The target was thiamine phosphate synthase from Nitrosomonas.

Target sequence: MRNRKKILAVPGVEPVKQAGIGGLYAITPDIADTGRLCNAVHQVLAGGAHLLQYRNKSAGKHLRLAQATALQRLCKQFQVPLIINDHLDLAMEIDAEGLHVGGGDISPQIARCHFGQDKIIGVSCYNQLDRAIEAENAGADYAAFGAFYPSMTKAVTYQASIDLLVTARKQLSIPVVAIGGINLDNVGTLVAHGCHAVAVSNALFDAKNIRKTSQEFTRLFNQS

Starting minibinder: GNEKILELLKEIRKLLEKAKKTGDEKDIIEIFNLFVDVFDEYDKQPVSKEVIKQIVEASLDFMYNFGKYMERKFPEEYKEFRKDAFEIYKAYKA

The predicted pose of the binder on its target:
């Protein structure tokens, strides 16, 4: 039985919301060994990644907690927000900086109520502008669109176009994140057409030199 | 039990309507304290799905309308509230 406290006096403490969404948004692949995952993420962060999403579809609950906890410590060292994929209970347990949800998941409004007003909540909108407009109205902090490019490791039946990106930038007030098949050869087009962030997994984590590849992605959002 | 929780929710709903109109800090704090009683009672014995639904609806209404205030003024107490509310939300969706 939990020992809950009632409010009897009024202290004053104000939370501070995290900075805006932009730059390289790294998404972890399924890596079972926590030490190897942390080493790869350290290189990604040292290269200048602006956000990190923890995603591990094959892991059980215990492993996800251990890995997310370890990555949160790393992300705090680099002042990078850690975004938990799907699992609001995990995000709440470690007091993560953000949550990313898909179309069949909890609404951003309900997630905000339970997770917190100062948290980053992002929504997968696939290739559908209407989903992004709904997500924005429900309180999402960013909308993710994809897939922009083919992936050799994932087949998808939907494709996002550059026209969608341009239209989304005109109609949305929240940041636009591009995802799907993004690598150093094709990312420039997305940046040129105004995405705020690019979400990258395999092209980053499978790179021969992860830190350098992270730097190359990051520099595309700056003038180097 | 169920009957105790329903009595607390009746009072919570009255205060929610009052606090939405007035913004009176005393009413907001009283609603929070009544929810503490709801969560404590919820832990004692199994609660029917219909009562769980009513807890979820009332807690979402409170969090939607007063969550910013609670996070600013009572961040630690409200963090625990959100955890309790989410456990009950999960029980409802199960």
């Amino acid at each position: 039985m939990r020992n809950r406290k009632k409010i009897l006096a009024v202290p004053g403490v104000e939370p501070v919301k995290q900075a805006g969404i932009g730059g390289l948004y790294a998404i972890t692949p399924d890596i079972a060994d926590t030490g190897r995952l942390c080493n790869a993420v350290h290189q990604v962060l040292a290269g200048g990644a602006h956000l990190l999403q923890y995603r591990n579809k094959s892991a059980g609950k215990h492993l996800r907690l251990a890995q997310a906890t370890a990555l949160q410590r790393l992300c705090k060292q680099f002042q990078v927000p850690l975004i938990i994929n799907d699992h609001l209970d995990l995000a709440m347990e470690i007091d993560a900086e953000g949550l990313h949800v898909g179309g069949g998941d909890i609404s951003p409004q309900i997630a905000r109520c339970h997770f917190g007003q100062d948290k980053i909540i992002g929504v997968s909108c696939y290739n559908q502008l209407d989903r992004a407009i709904e997500a924005e109205n429900a309180g999402a902090d960013y909308a993710a669109f994809g897939a922009f490019y083919p992936s050799m490791t994932k087949a998808v039946t939907y494709q996002a176009s550059i026209d969608l990106l341009v239209t989304a930038r005109k109609q949305l007030s929240i940041p636009v994140v591009a995802i799907g098949g993004i690598n150093l050869d094709n990312v420039g087009t997305l940046v040129a057409h105004g995405c705020h962030a690019v979400a990258v997994s395999n092209a980053l984590f499978d790179a021969k030199n992860i830190r350098k590849t992270s730097q190359e992605f990051t520099r595309l959002f700056n003038q180097s | 039990g169920n009957e105790k929780i329903l009595e607390l929710l009746k009072e919570i709903r009255k205060l929610l309507e009052k606090a939405k109109k007035t913004g009176d800090e005393k009413d907001i704090i009283e609603i929070f304290n009544l929810f503490v009683d709801v969560f404590d009672e919820y832990d004692k014995q199994p609660v029917s799905k219909e009562v769980i639904k009513q807890i979820v609806e009332a807690s979402l209404d409170f969090m939607y309308n007063f969550g910013k205030y609670m996070e600013r003024k009572f961040p630690e107490e409200y963090k625990e509230f959100r955890k309790d509310a989410f456990e009950i939300y999960k029980a409802y969706k199960a």

All structures and effects on binding described here were computed, and none has been tested by experiment.

## Design 1: F86L

F86, on helix 4 of the binder, lay against the target's L88, D89, M92 and H114. With leucine in its place, predicted affinity fell sharply, and the starting sequence remained the working design. The mutant could not be placed reliably on the target. Leucine is hydrophobic too, so this patch probably needed the size or flat face of an aromatic ring.

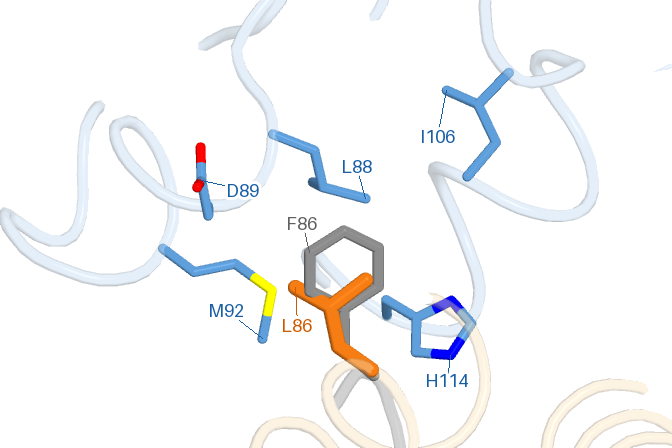
F86L beside target L88, D89, M92, I106 and H114, with the old side chain gray, the new one orange and target residues blue. The close-ups each come from a single predicted structure, whose polar contacts are dashed; the discussion ignores those that don't recur across predictions.

## Design 2: E71D

On helix 3, the binder's E71 touched target G116 and Q117, hydrogen-bonded to the Q117 backbone and sat near the negatively charged D118. Shortening it to aspartate was predicted to boost binding, and E71D entered the working design. D71 kept the hydrogen bond and packing with Q117 but no longer crowded D118. Less repulsion between like charges was the likely benefit.

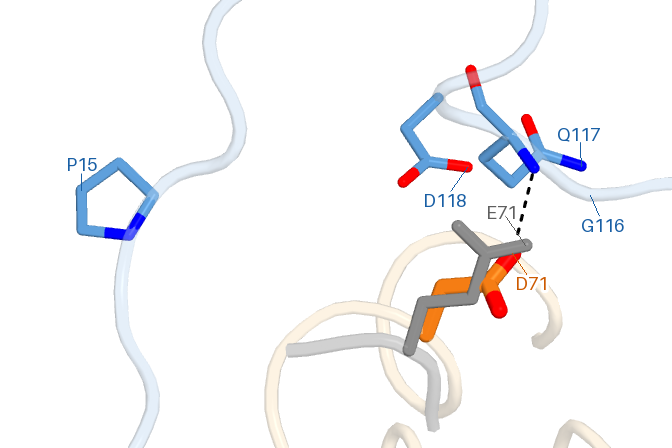
E71D with target P15, G116, Q117 and D118.

## Design 3: I29M, L60R, R82L, A85M

The binder's I29 (helix 2) rested on target I7, and its L60 (helix 3) on target C113. From helix 4, R82 lay along target H114 to G116, hydrogen-bonding to the backbone of H114 and F115, while A85 grazed H114.

The combined mutant was far less likely to bind, by the model, and was dropped. No dependable complex emerged. Leucine cannot supply the side-chain hydrogen bonds of R82, a plausible cause, but any of the four mutations could have contributed.

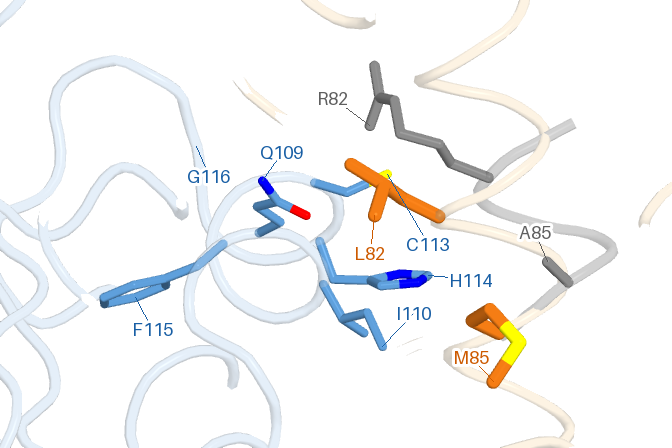
R82L and A85M near target I110, C113, H114, F115 and G116.

## Design 4: M63Y

M63, on binder helix 3, pressed against target C113 and H114. The modelled interaction got much weaker with tyrosine, so methionine stayed. The binder's position became uncertain, perhaps because a rigid ring with a polar tip fitted poorly where a flexible, nonpolar chain had been.

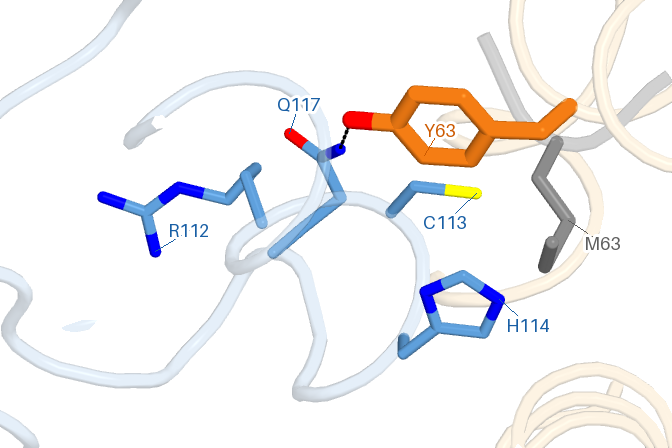
M63Y with target R112, C113, H114 and Q117.

## Design 5: E77F

The binder's E77, on helix 4, leaned on target I7. Phenylalanine here was predicted to diminish binding and was not kept. F77 actually touched more of the target, reaching K5 and K6 as well as I7. An acid may simply have suited this lysine-rich stretch better, with the extra packing failing to repay the lost charge.

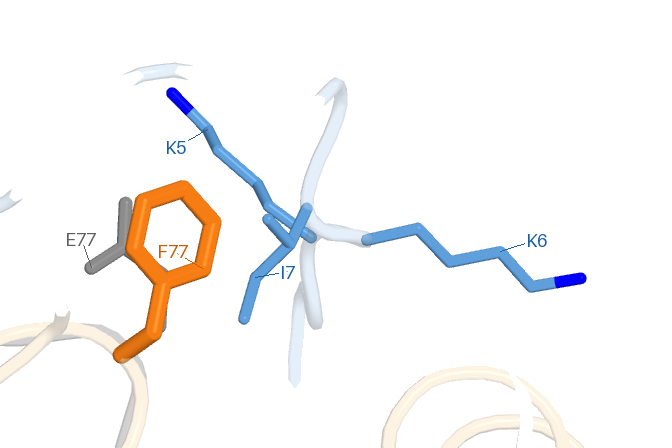
E77F alongside target K5, K6 and I7.

## Design 6: D43W, G67T, R82I, Y89I

In the binder, D43 (helix 2) formed a salt bridge with target R4, and G67 (helix 3) brushed target Q117. On helix 4, R82 held the backbone of target H114 and F115, and Y89 covered target I110 and H114.

Predicted affinity fell steeply, and the set was discarded. The model found no convincing arrangement for the pair. Removing a salt bridge, hydrogen bonds and aromatic packing together was probably too costly, though the share of each was unknown.

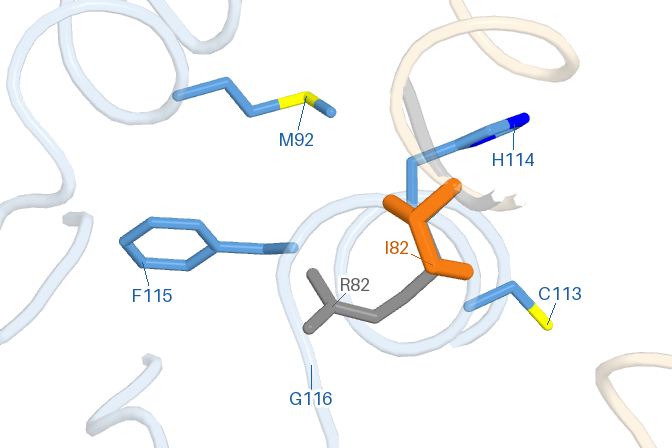
R82I, laid onto the earlier design's pose, with target M92, C113, H114, F115 and G116.

## Design 7: P46E, F62Y, K73R, E76K

Binder residues P46 (a loop), F62 (helix 3) and E76 (helix 4) had no lasting contact with the target, and K73 (helix 3) only skimmed target P11 and V13. The modelled interaction stayed about as strong, so the working design was unchanged.

R73 lightly touched target V10, P11 and G12. Elsewhere, binder L60 gained target I110 while binder Y64 lost target Q109. The mutated positions seemed too peripheral to matter much.

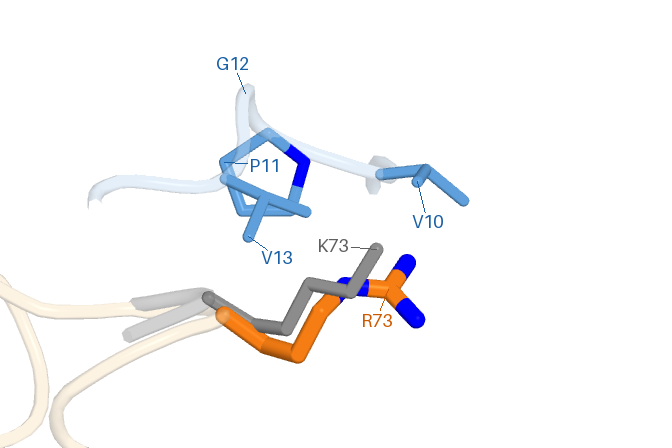
K73R near target V10, P11, G12 and V13.

## Design 8: E30K, I52K, F62Y, E76K

None of the binder's E30 (helix 2), I52 and F62 (helix 3) or E76 (helix 4) consistently met the target. Predicted affinity held roughly level, and the mutations were left behind. The new side chains also stayed clear of the target, which may explain why a sizeable shift toward positive charge did so little.

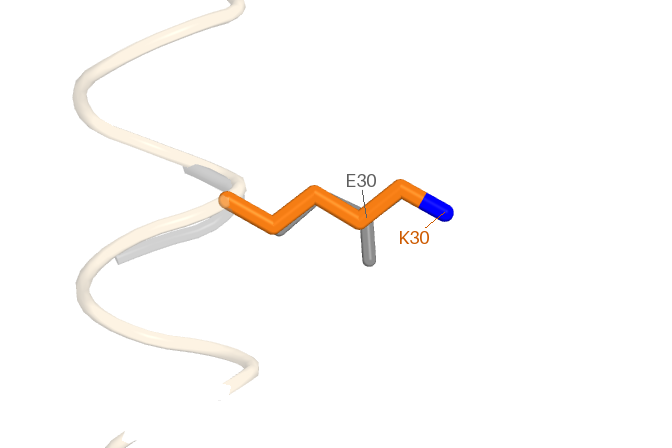
E30K, with no target residue close enough to be drawn.

## Design 9: R72H

In the working design, R72 on helix 3 made only glancing contact with target V13. The histidine version was about as likely to bind, by the model, and arginine was retained. H72 settled against target V13 and E14, but closer packing on this loop apparently offered no net benefit.

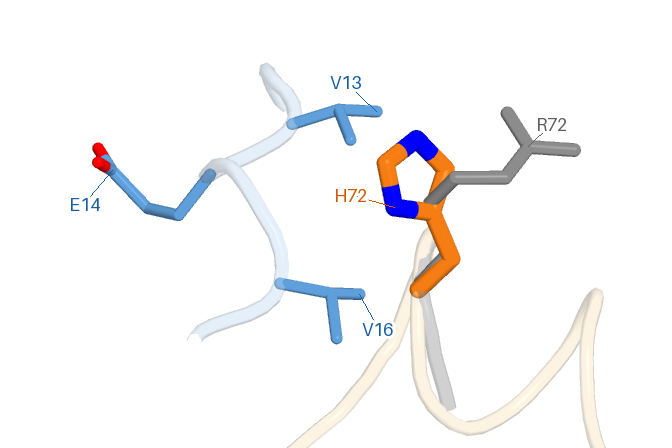
R72H with target V13, E14 and V16.

## Design 10: N33D

N33, on binder helix 2, lay against target K6 and hydrogen-bonded to the backbone of target I7. Predicted affinity rose with aspartate, and N33D joined E71D in the working design.

D33 made the same contacts, and binder Y64 lost touch with target Q109, so contacts alone did not explain the gain. A negative charge near the target's basic R4, K5 and K6 may have added attraction with little change of shape.

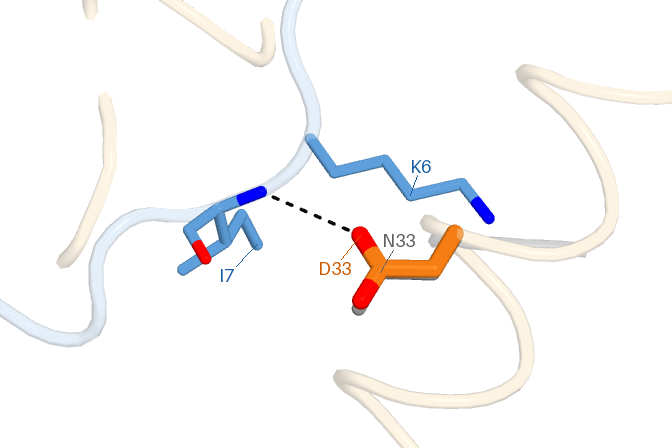
N33D next to target K6 and I7.

## Design 11: M63R

The binder's M63, still seated on target C113 and H114, was changed to arginine. This design was expected to be a much weaker binder and was set aside.

R63 touched C113 and hydrogen-bonded to its backbone and to H114, and binder Y64 regained target Q109. The new bonds probably could not offset stripping water from a charged group and losing methionine's packing on H114. As with tyrosine, a larger, more polar residue seemed ill suited here.

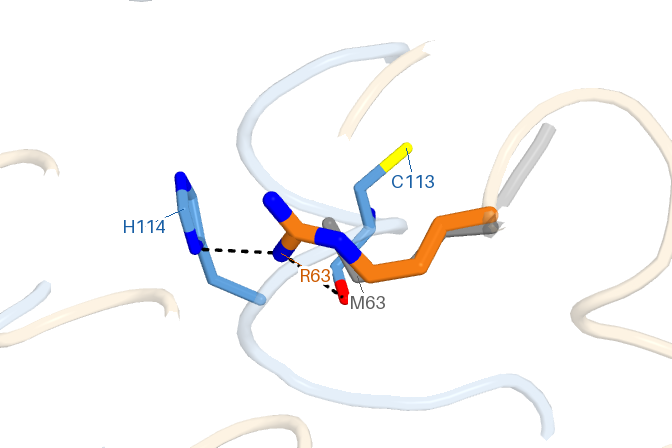
M63R against target C113 and H114.

## Design 12: F39Y, D40Q, F86I, I88Y

From binder helix 2, F39 lay against target R4 and D40 formed a salt bridge with it. On helix 4, F86 occupied the target patch of L88, D89, M92 and H114, while the binder's I88 had no regular partner.

Together the mutations were predicted to diminish binding greatly, and none was kept. The binder had no trustworthy placement. Losing the ring at position 86 echoed design 1, although neutralizing D40 or adding either tyrosine could also have hurt.

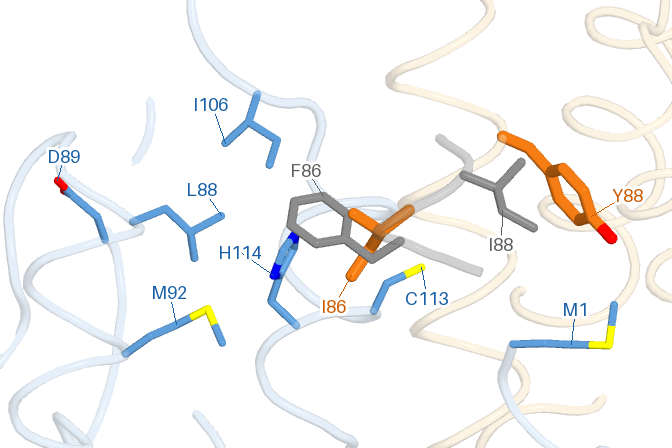
Binder mutations F86I and I88Y near target L88, D89, M92, I106 and H114.

## Design 13: V36L, D37E, A85S, F86W

On binder helix 2, V36 touched target R4 and K6, and D37 formed a salt bridge with K6. On helix 4, A85 just reached target H114, and F86 sat on target L88, D89, M92 and H114. The modelled interaction got stronger, and all four mutations passed into the working design.

W86 kept the old ring's partners and added target I106, while S85 hydrogen-bonded to H114. E37 preserved the bridge to K6, and L36 touched only R4. Binder K90 gained a salt bridge with target D89, and binder D84 lost its packing against R4. A larger ring filling the patch would fit the earlier results at position 86, but no mutation was tested alone, so the credit belonged to the set.

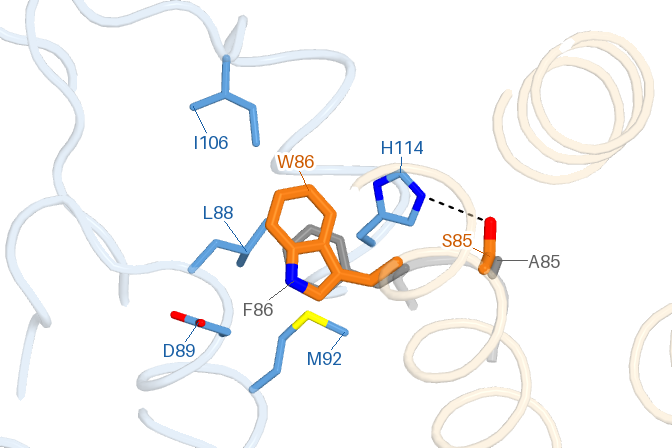
F86W and A85S with target L88, D89, M92, I106 and H114.

## Design 14: M63R

Arginine again replaced binder M63, which contacted target C113 and H114 in the updated working design. Predicted affinity fell a long way, and methionine was kept. R63 made the same hydrogen bonds as in design 11, and binder S85 lost its bond to H114. The repeat suggested that the site itself disfavored arginine.

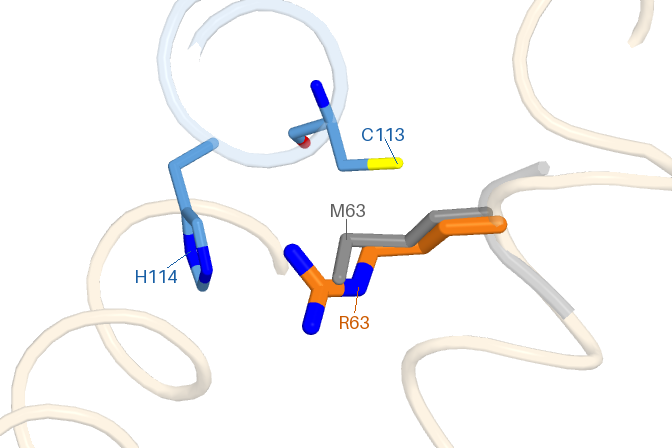
M63R beside target C113 and H114.

## Design 15: I29E

I29, on binder helix 2, made a hydrophobic contact with target I7. The glutamate variant was expected to be a comparable binder and was not adopted. E29 still reached I7, although binder E37 lost its salt bridge with target K6. This position apparently did not require a hydrophobic residue.

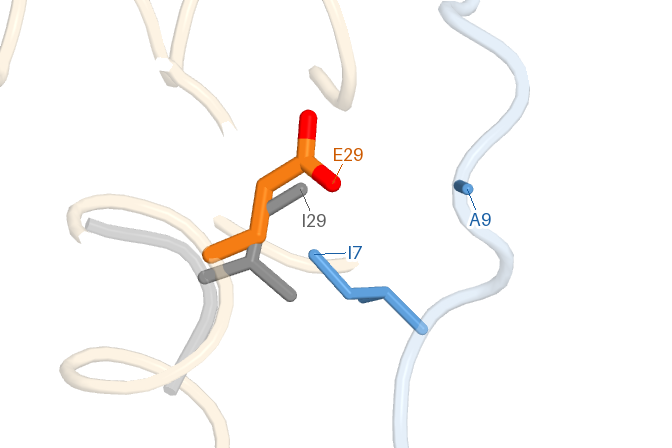
I29E near target I7 and A9.

## Design 16: F74Y

F74, in the binder loop between helices 3 and 4, nestled against target I7 and P11. Adding a hydroxyl left predicted affinity essentially unchanged, and phenylalanine stayed. Y74 kept the same partners, presumably because the ring did the packing. The bridge from binder E37 to target K6 again vanished at no evident cost.

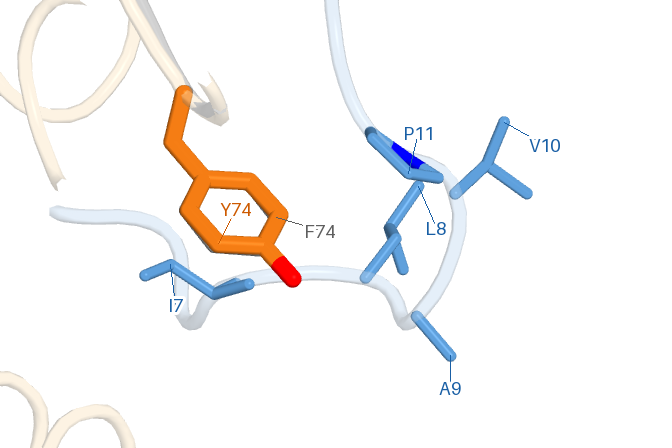
F74Y along target I7, L8, A9, V10 and P11.

## Design 17: F32L, F39Y, R72A, K79F

The binder's F32 and F39 (helix 2) rested on target I7 and R4, respectively. Its R72 (helix 3) now lay against target E14 and P15, and its K79 (helix 4) formed a salt bridge with target D95. The mutant was less likely to bind, by the model, and the working design stood.

L32 and Y39 kept their partners, but A72 only skirted the target loop, and F79 traded the salt bridge for contact with target M92. Binder R82 also lost its packing on target F115 and G116. Removing positive charges near target acids was a possible cause, though not an isolated one.

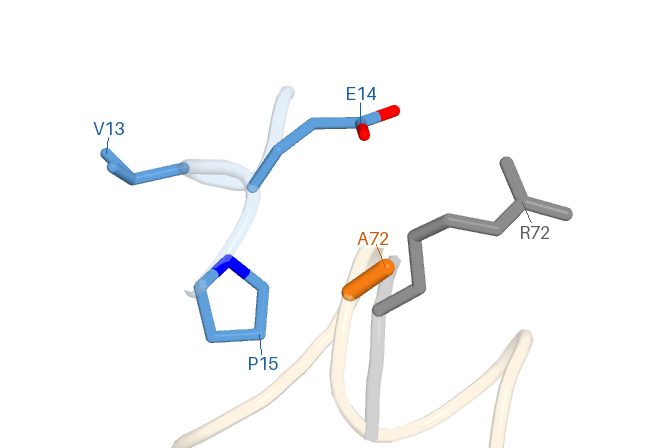
R72A with target V13, E14 and P15.

## The final design and what the target favored

The best design carried N33D, V36L, D37E, E71D, A85S and F86W. It was expected to be a far stronger binder than the start, and its interface was modelled with confidence.

Final sequence: GNEKILELLKEIRKLLEKAKKTGDEKDIIEIFDLFLEVFDEYDKQPVSKEVIKQIVEASLDFMYNFGKYMDRKFPEEYKEFRKDSWEIYKAYKA

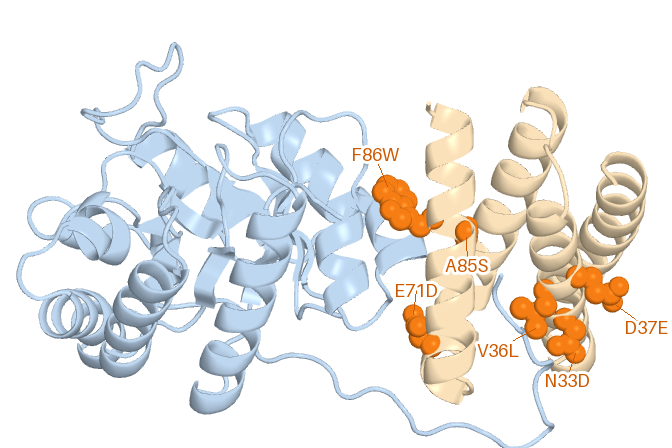
The whole final complex, with the target pale blue, the binder pale orange and side chains that differ from the start as orange spheres.

The predictions favored a binder that closely surrounded target H114. That meant a large aromatic residue at binder position 86, also spanning target L88, D89 and M92, and a flexible, nonpolar methionine at 63. Binder R82 and S85 supplied hydrogen bonds and Y89 added packing, although these positions were only ever changed in groups.

Along the target's basic R2 to K6 stretch, the predictions favored acids: binder D33 and E77, backed by salt bridges from D40, D43, E80 and D84. Binder K79 and K90 met the target's acidic D95 and D89, while the shorter aspartate at 71 held target Q117 without crowding D118. Binder positions 29, 72 and 74 tolerated the single mutations tried.

By the model, the things to avoid were a smaller aliphatic residue at 86, tyrosine or arginine at 63, and trading a well-placed charge for extra hydrophobic contact, as at 77.